# Nanobody substitutions against an Ecp2 effector protein-like domain

The target was the Ecp2 effector protein-like domain-containing protein of Parathielavia appendiculata.

Target sequence: MRRLDLYQPELGASPKVDDCWRLHDNIAGDGTWTVSGWVQRTLATYGTCAVGVQSGTLELFKVGNGDIRALMRDSIQKFGGAGVVGAAGRMECQVVGVGTTTVYWGIYHT

Starting nanobody, numbered sequentially: QVQLQESGGGLVQPGGSLRLSCAASGTDEILLEMGWYRQAPGKERELVASILIFGRADYAESVEGRFTISRDNVKNTLYLQMNSLKPEDTAMYYCRDGEYGSWGQGTQVTVSS

This is the structural model for those sequences.
């Protein structure tokens, strides 16, 4: 279950909604990223918009394209009313191997 | 249950620099948003700078270009680098957890000849 914990920074700190919709649409299909969790990783960008993830563990984890599209859509719908959107939250992702870990995600300016 | 502890304040001459730190404890989570506020005697507490877990920093106009907010997500620690300090920057500086609204107890910054 994704947890959407919202922040909508004002002005030039947040990416444009239009760029984030285009990025959302560019993430096609049912693919996954396999991600090293120790550092922040930007998964995709378009224009002013980036989406990225990080965990608090060294274990590799998987992030699905569908989950990223969903958190982007939900964030834009909830907080994009002024034409910009910044958001962050938590979700549970599968670890390569056994179990899950909490993954932090963000939508932020490139 | 988040506990915030500021440090790094002190007395400094105009034009000097200080680096404030804020350690978050009482949680294993990386905090999604954190910020620095300040309050001078007789004035309302005002936002100085804020930062999302992955986002760009936002700054008050009065400090932009002189102050830099940053964070270390692994240590769950927030920083404020203050350069080119002015007497007008004299205030108690507070760390705030923007997600749950917790405040630290503050650290005093005094800029005086």
């Amino acid at each position: 279950m994704r947890r959407l914990d919202l922040y909508q920074p004002e002005l030039g700190a947040s990416p444009k909604v239009d760029d984030c919709w285009r990025l959302h649409d560019n993430i096609a299909g049912d693919g996954t990223w396999t991600v090293s969790g120790w550092v922040q990783r930007t998964l995709a960008t378009y224009g002013t918009c980036a989406v990225g993830v990080q965990s608090g563990t060294l274990e590799l984890f998987k992030v699905g394209n569908g989950d990223i599209r969903a958190l982007m859509r939900d964030s834009i719908q909830k907080f994009g009313g002024a034409g910009v959107v910044g958001a962050a939250g938590r979700m549970e992702c599968q670890v390569v191997g056994v179990g899950t870990t909490t993954v932090y995600w963000g939508i932020y300016h490139t | 249950q988040v506990q915030l502890q500021e440090s790094g304040g002190g007395l400094v001459q105009p034009g000097g620099s200080l680096r404030l730190s804020c350690a978050a404890s009482g949680t294993d989570e990386i905090l999604l948003e954190m910020g620095w506020y300040r309050q001078a005697p007789g004035k309302e507490r005002e936002l100085v700078a804020s930062i999302l877990i992955f986002g760009r920093a936002d700054y008050a106009e009065s400090v932009e270009g002189r102050f830099t907010i940053s964070r270390d997500n692994v240590k769950n620690t927030l920083y404020l680098q203050m350069n080119s300090l002015k007497p007008e920057d004299t205030a108690m500086y507070y760390c705030r957890d923007g997600e749950y609204g917790s405040w630290g107890q503050g650290t005093q910054v005094t800029v005086s000849s």

All structures and outcomes described here were computed, and none was measured experimentally.

## CDR1 and CDR2 on the target's strands

I30M/L52D/F54L was made on the starting nanobody, the initial template. Binder I30 contacted target R90 and Y104, L52 lay against P9, and F54 occupied a site formed by Q40, V53, Q54, Y104–G106 and Y108. The variant was predicted to be affinity-lowering. M30 kept its contacts, but D52 left P9 and L54 reached only Q40, G106 and Y108, suggesting poorer nonpolar packing.

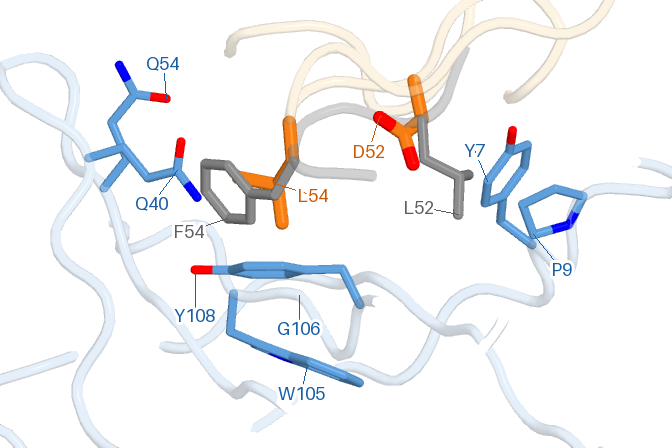
F54L and L52D near target P9, Q40 and Y108, with old side chains gray, new ones orange and target residues blue. Dashes in these pictures mark polar contacts in a single prediction; only those that persist from model to model count as bonds in the text.

L32Y replaced a CDR1 leucine lying against target Y7, A88, G89 and R90. The computed call on binding was strongly unfavorable. No reliable pose emerged; the ring may have been too bulky for this space.

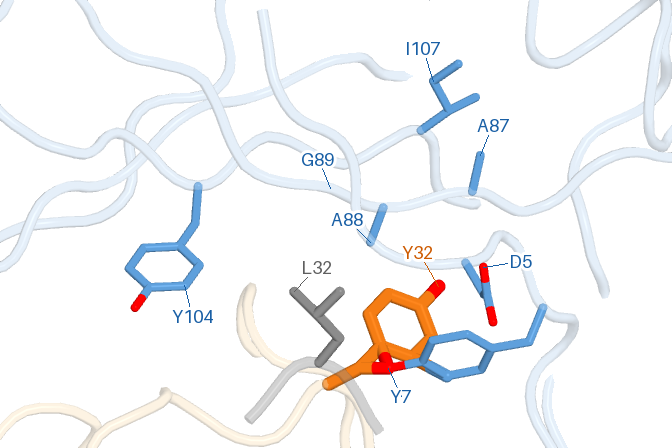
L32Y near target Y7, A88 and G89.

F54Q/E99A removed both the CDR2 ring and a CDR3 glutamate that touched target Y7 and formed a salt bridge with R90. The predicted verdict was severe impairment. The binder could not be placed with confidence, and either loss might have been responsible.

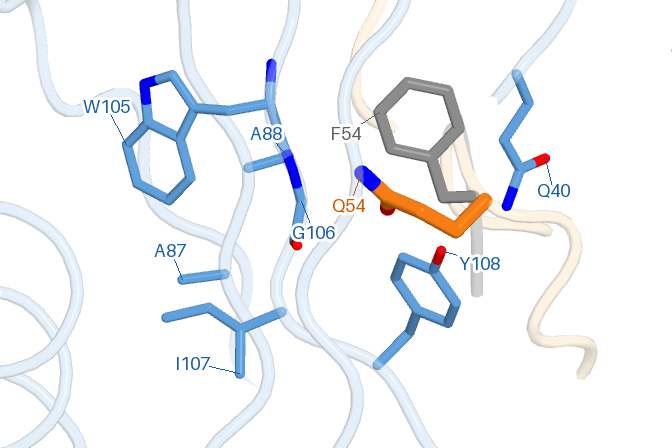
F54Q, laid onto the template's pose, near target Q40, W105 and Y108.

F54A/R56L/E99D altered the same positions plus binder R56, which touched target A13 and hydrogen-bonded to H109 and the T110 backbone. It gave a predicted affinity loss. The pose was uncertain, although alanine would plausibly have left the ring's site largely empty.

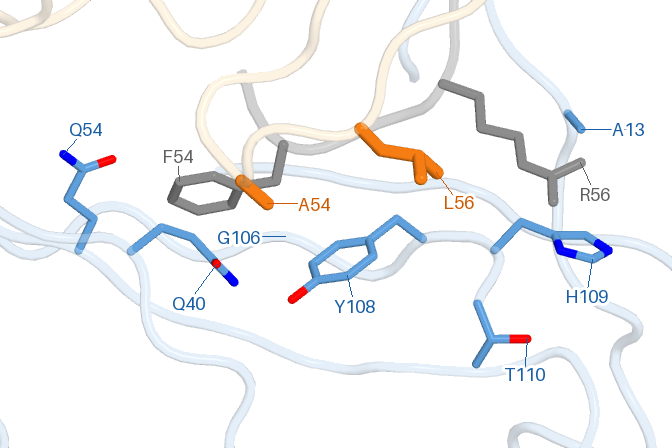
F54A and R56L near target Q40, Y108 and H109.

## CDR3 and the edges of the interface

E99L alone replaced the acidic partner of target R90. Its predicted effect on binding was strongly unfavorable. No dependable pose was found, consistent with a need for negative charge here, which leucine cannot supply.

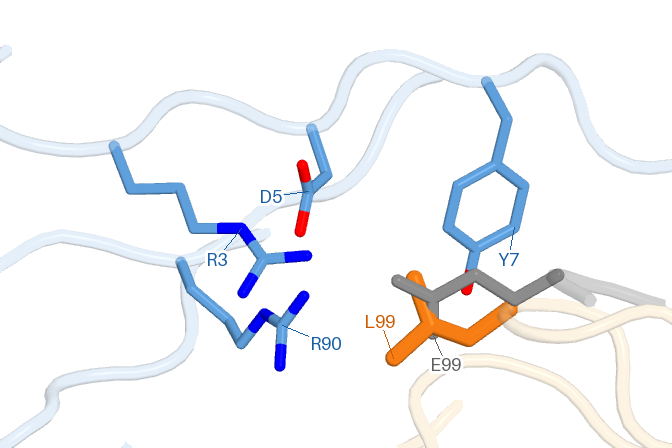
E99L near target Y7 and R90.

I30L/L31W/R56L changed binder I30, whose backbone bonded to target R90 and Y104; L31, which grazed R90; and R56, beside H109 and T110. The variant was annotated as lowering predicted affinity. Its placement was unresolved, so contacts offered no explanation.

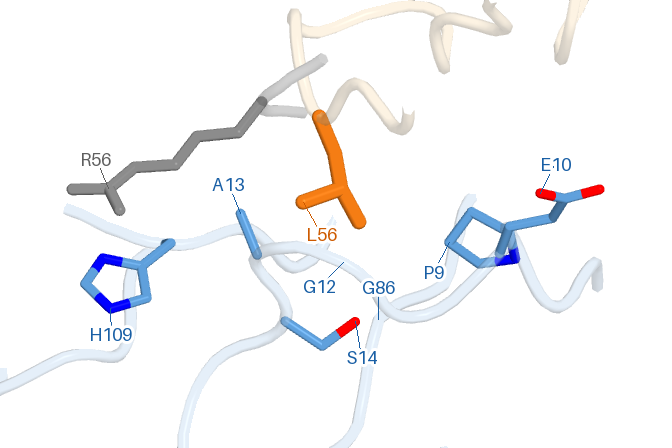
R56L near target G12, A13 and H109.

E99D shortened the side chain touching target Y7 and R90 while keeping its charge. The computed call was neutral. D99 exchanged Y7 for L4 and retained the R90 salt bridge, which probably explained the tolerance. The starting design remained the template.

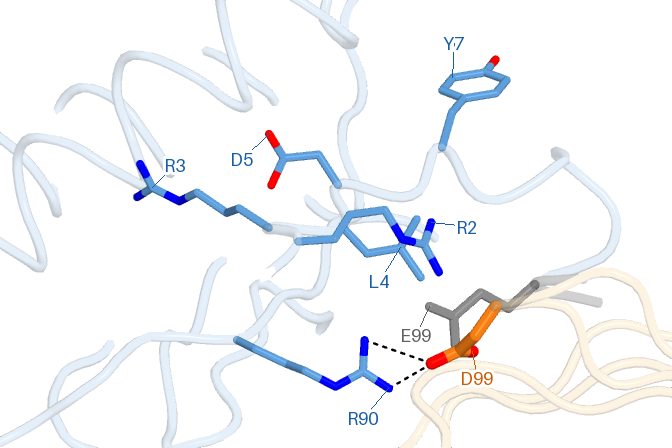
E99D near target L4, Y7 and R90.

## CDR2 and its neighboring loops

I53V trimmed a CDR2 residue resting on target Y104. The predicted verdict was essentially no change. V53 only brushed Q40, Q54 and Y104, while binder Y37, L47 and D58 gained contacts with target E10–G12, perhaps compensating. The substitution was not retained.

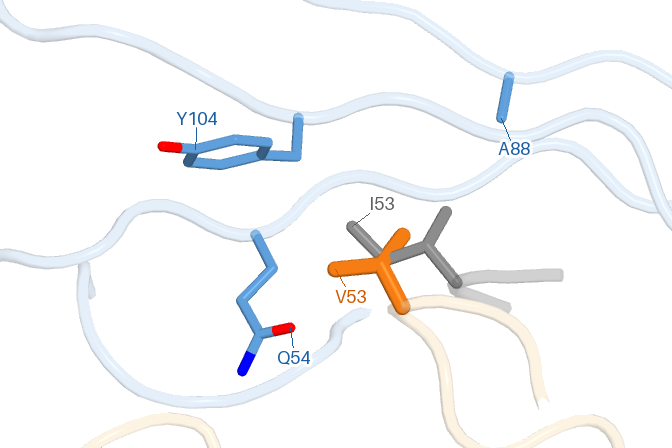
I53V near target Q54, A88 and Y104.

L32I/L52P/F54Y changed the residues facing target Y7 and A88–R90, P9, and the Q40/Y108 site, respectively. It gave approximate parity in predicted affinity and was not adopted. I32 lost Y7 and A88, and P52 made no stable contact. Y54 kept the ring's packing and added hydrogen bonds to target Q54 and the Y104 backbone, so gains and losses may have cancelled.

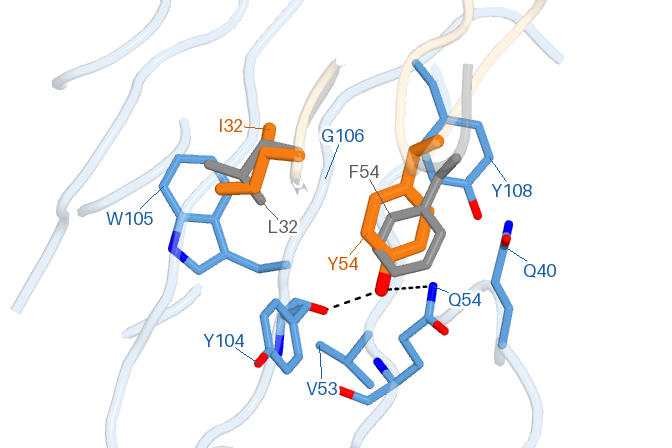
F54Y and L32I, with target Q40, Q54, Y104 and Y108.

F54H/G98K changed the ring in the Q40/Y108 site and a CDR3 glycine that skimmed target Y7. The predicted effect was favorable, and the variant became the template. H54 kept most of the packing and hydrogen-bonded to target Q40, Q54 and the backbone of W105 and G106. K98 formed a salt bridge with E10 and a backbone hydrogen bond to Y7, while binder E33 gained contacts with P9 and E10. Better polar pairing probably helped, but neither substitution was tested alone.

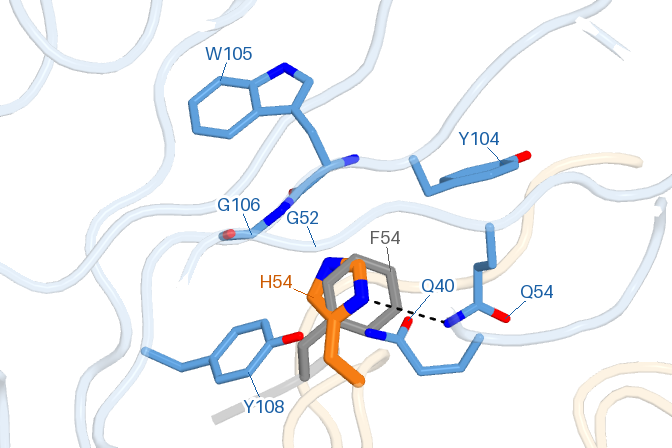
F54H near target Q40, Q54, W105 and G106.

L52V shortened the side chain against target P9. It was predicted to be affinity-enhancing and was carried forward. V52 still contacted P9, while binder H54 traded its hydrogen bonds to target Q54, W105 and G106 for one to the Y104 backbone. The smaller residue may have let CDR2 settle differently, though the contacts did not clearly explain the gain.

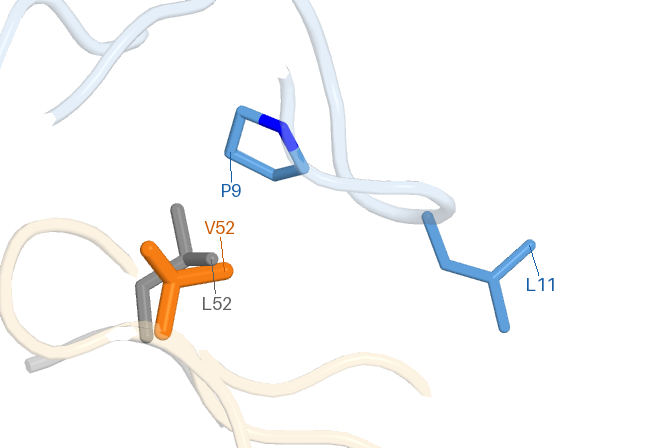
L52V near target P9 and L11.

I53L/H54F/A57P changed binder I53, which touched target Q54 and Y104; H54, in the ring's site; and A57, which had no persistent partner. The computed call was favorable, making this the template. L53 stayed on Y104 and bonded through its backbone to Q40, the restored F54 additionally reached G52, and P57 grazed G12. Nonpolar packing or loop stiffening by proline may have contributed, but their shares could not be separated.

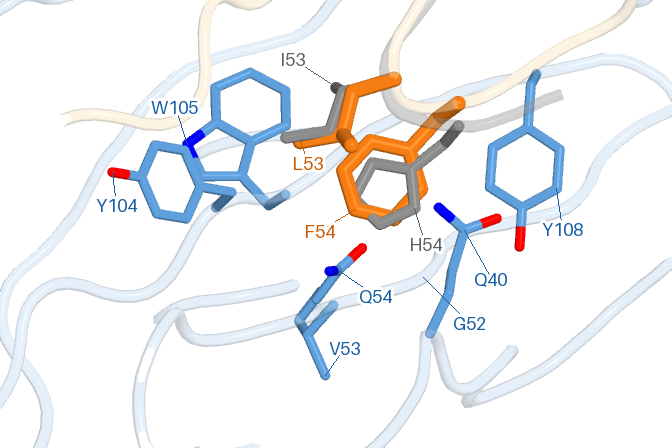
H54F and I53L near target Q40, G52 and Y104.

## The loops between target Y7, R90 and T110

E99D was tested again on this template, where the glutamate still contacted target Y7 and R90. The predicted verdict was now impairment. D99 again kept the salt bridge and shifted to L4, but binder E33 and K98 lost their hydrogen bonds to Y7. Glutamate's length may have mattered more once those bonds were present.

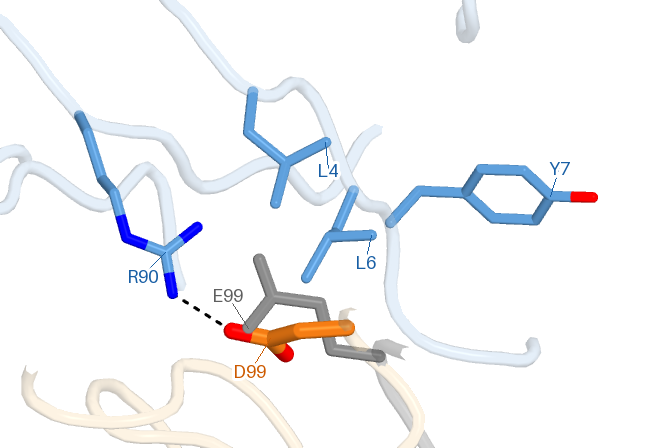
E99D near target L4, Y7 and R90.

L32K placed a charge where leucine met target Y7, A88 and R90. It gave a large predicted affinity loss. No trustworthy pose was obtained; partly burying a lysine beside R90 would probably be costly.

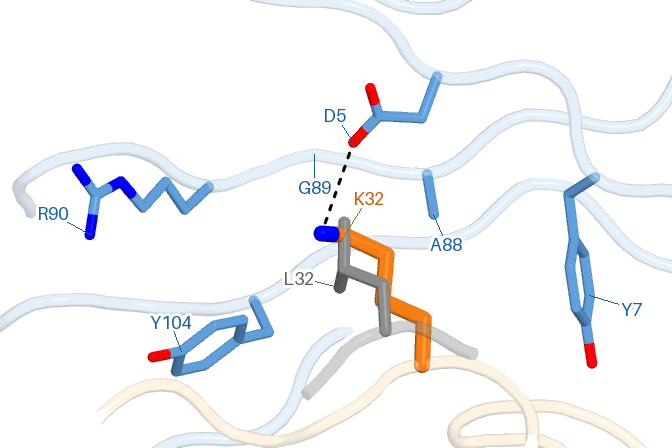
L32K near target Y7, A88 and R90.

G55L added a side chain to a CDR2 residue in marginal contact with target L11 and Y108. The predicted effect was unfavorable. L55 reached G86, but hydrogen bonds from binder L53 to target Q40 and from E33 to the E10 backbone disappeared. The loop may have needed glycine's small size or backbone freedom.

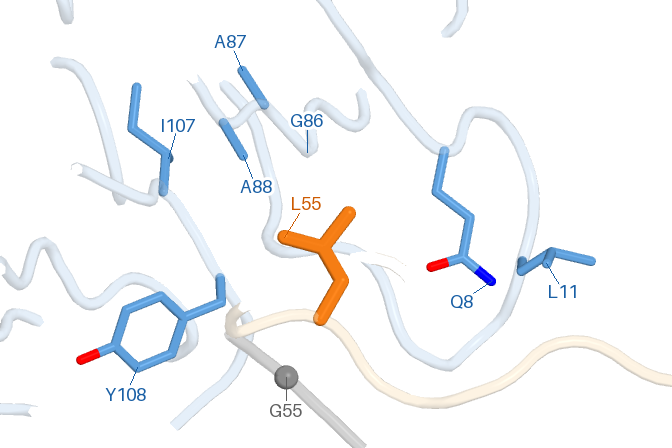
G55L near target L11, G86 and Y108.

E29D/L53G/R56N shortened binder E29, paired with target R90; L53, against Q40 and Y104; and R56, against G12, A13 and T110. The variant was annotated as sharply lowering predicted affinity. D29 kept the salt bridge, but G53 and N56 made only glancing contacts. The pose shifted and binder L32 and E33 lost contacts with Y7, suggesting that weaker CDR2 anchoring disturbed CDR1.

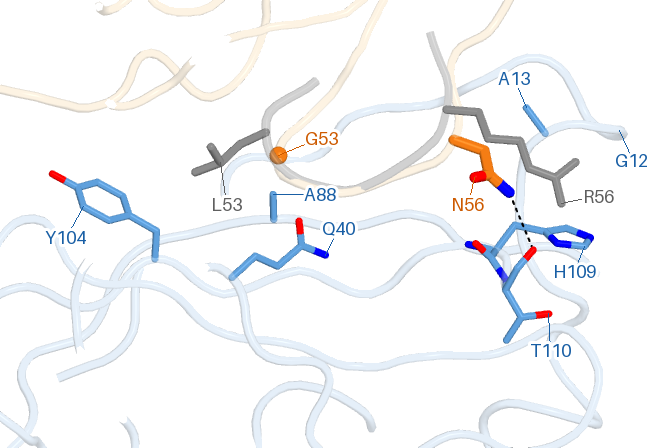
R56N and L53G near target A13, Q40, Y104 and T110.

Y100P replaced a CDR3 tyrosine hydrogen-bonded to target R90. The computed call was unfavorable. P100 had no lasting contact, and backbone bonds from binder I30 to R90 and from K98 to Y7 were lost. Both the missing hydroxyl and proline's rigidity could have contributed.

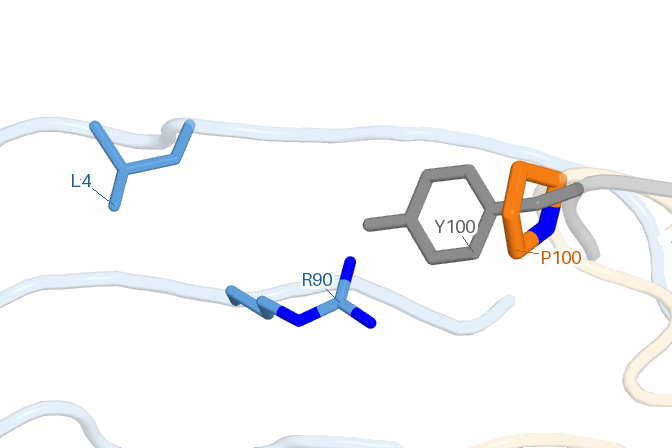
Y100P near target L4 and R90.

## The interface as a whole

The best design carried L52V/I53L/A57P/G98K, with phenylalanine restored at position 54. Its modelled interface was confident, and its predicted binding was far better than that of the starting nanobody.

Final sequence: QVQLQESGGGLVQPGGSLRLSCAASGTDEILLEMGWYRQAPGKERELVASIVLFGRPDYAESVEGRFTISRDNVKNTLYLQMNSLKPEDTAMYYCRDKEYGSWGQGTQVTVSS

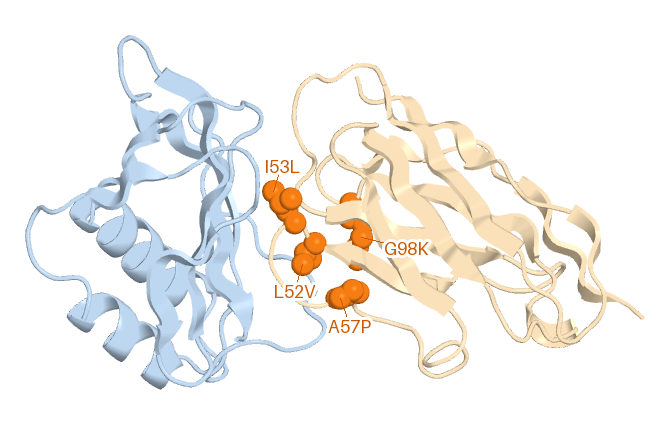
The final complex, with the target pale blue, the binder pale orange and side chains differing from the start as orange spheres.

The predictions favored an aromatic ring at binder position 54, in the target site lined by Q40 and Y104–Y108. They also favored aliphatic residues nearby: leucine at 32 against target Y7 and A88, valine at 52 against P9 and L11, and leucine at 53 against Y104. Target R90 was best served by binder E29, E99 and Y100 and the I30 backbone. Binder E33 and K98 held the target's Y7–E10 loop, with the lysine complementing E10, and R56 reached A13 and T110.

The predictions argued against tyrosine or lysine at binder position 32, leucine at 55, proline at 100, and an uncharged residue at 99, where even aspartate was tolerated only on the starting template. Nonaromatic residues at 54 and replacements of R56 also fared poorly, although these were tested only alongside other substitutions.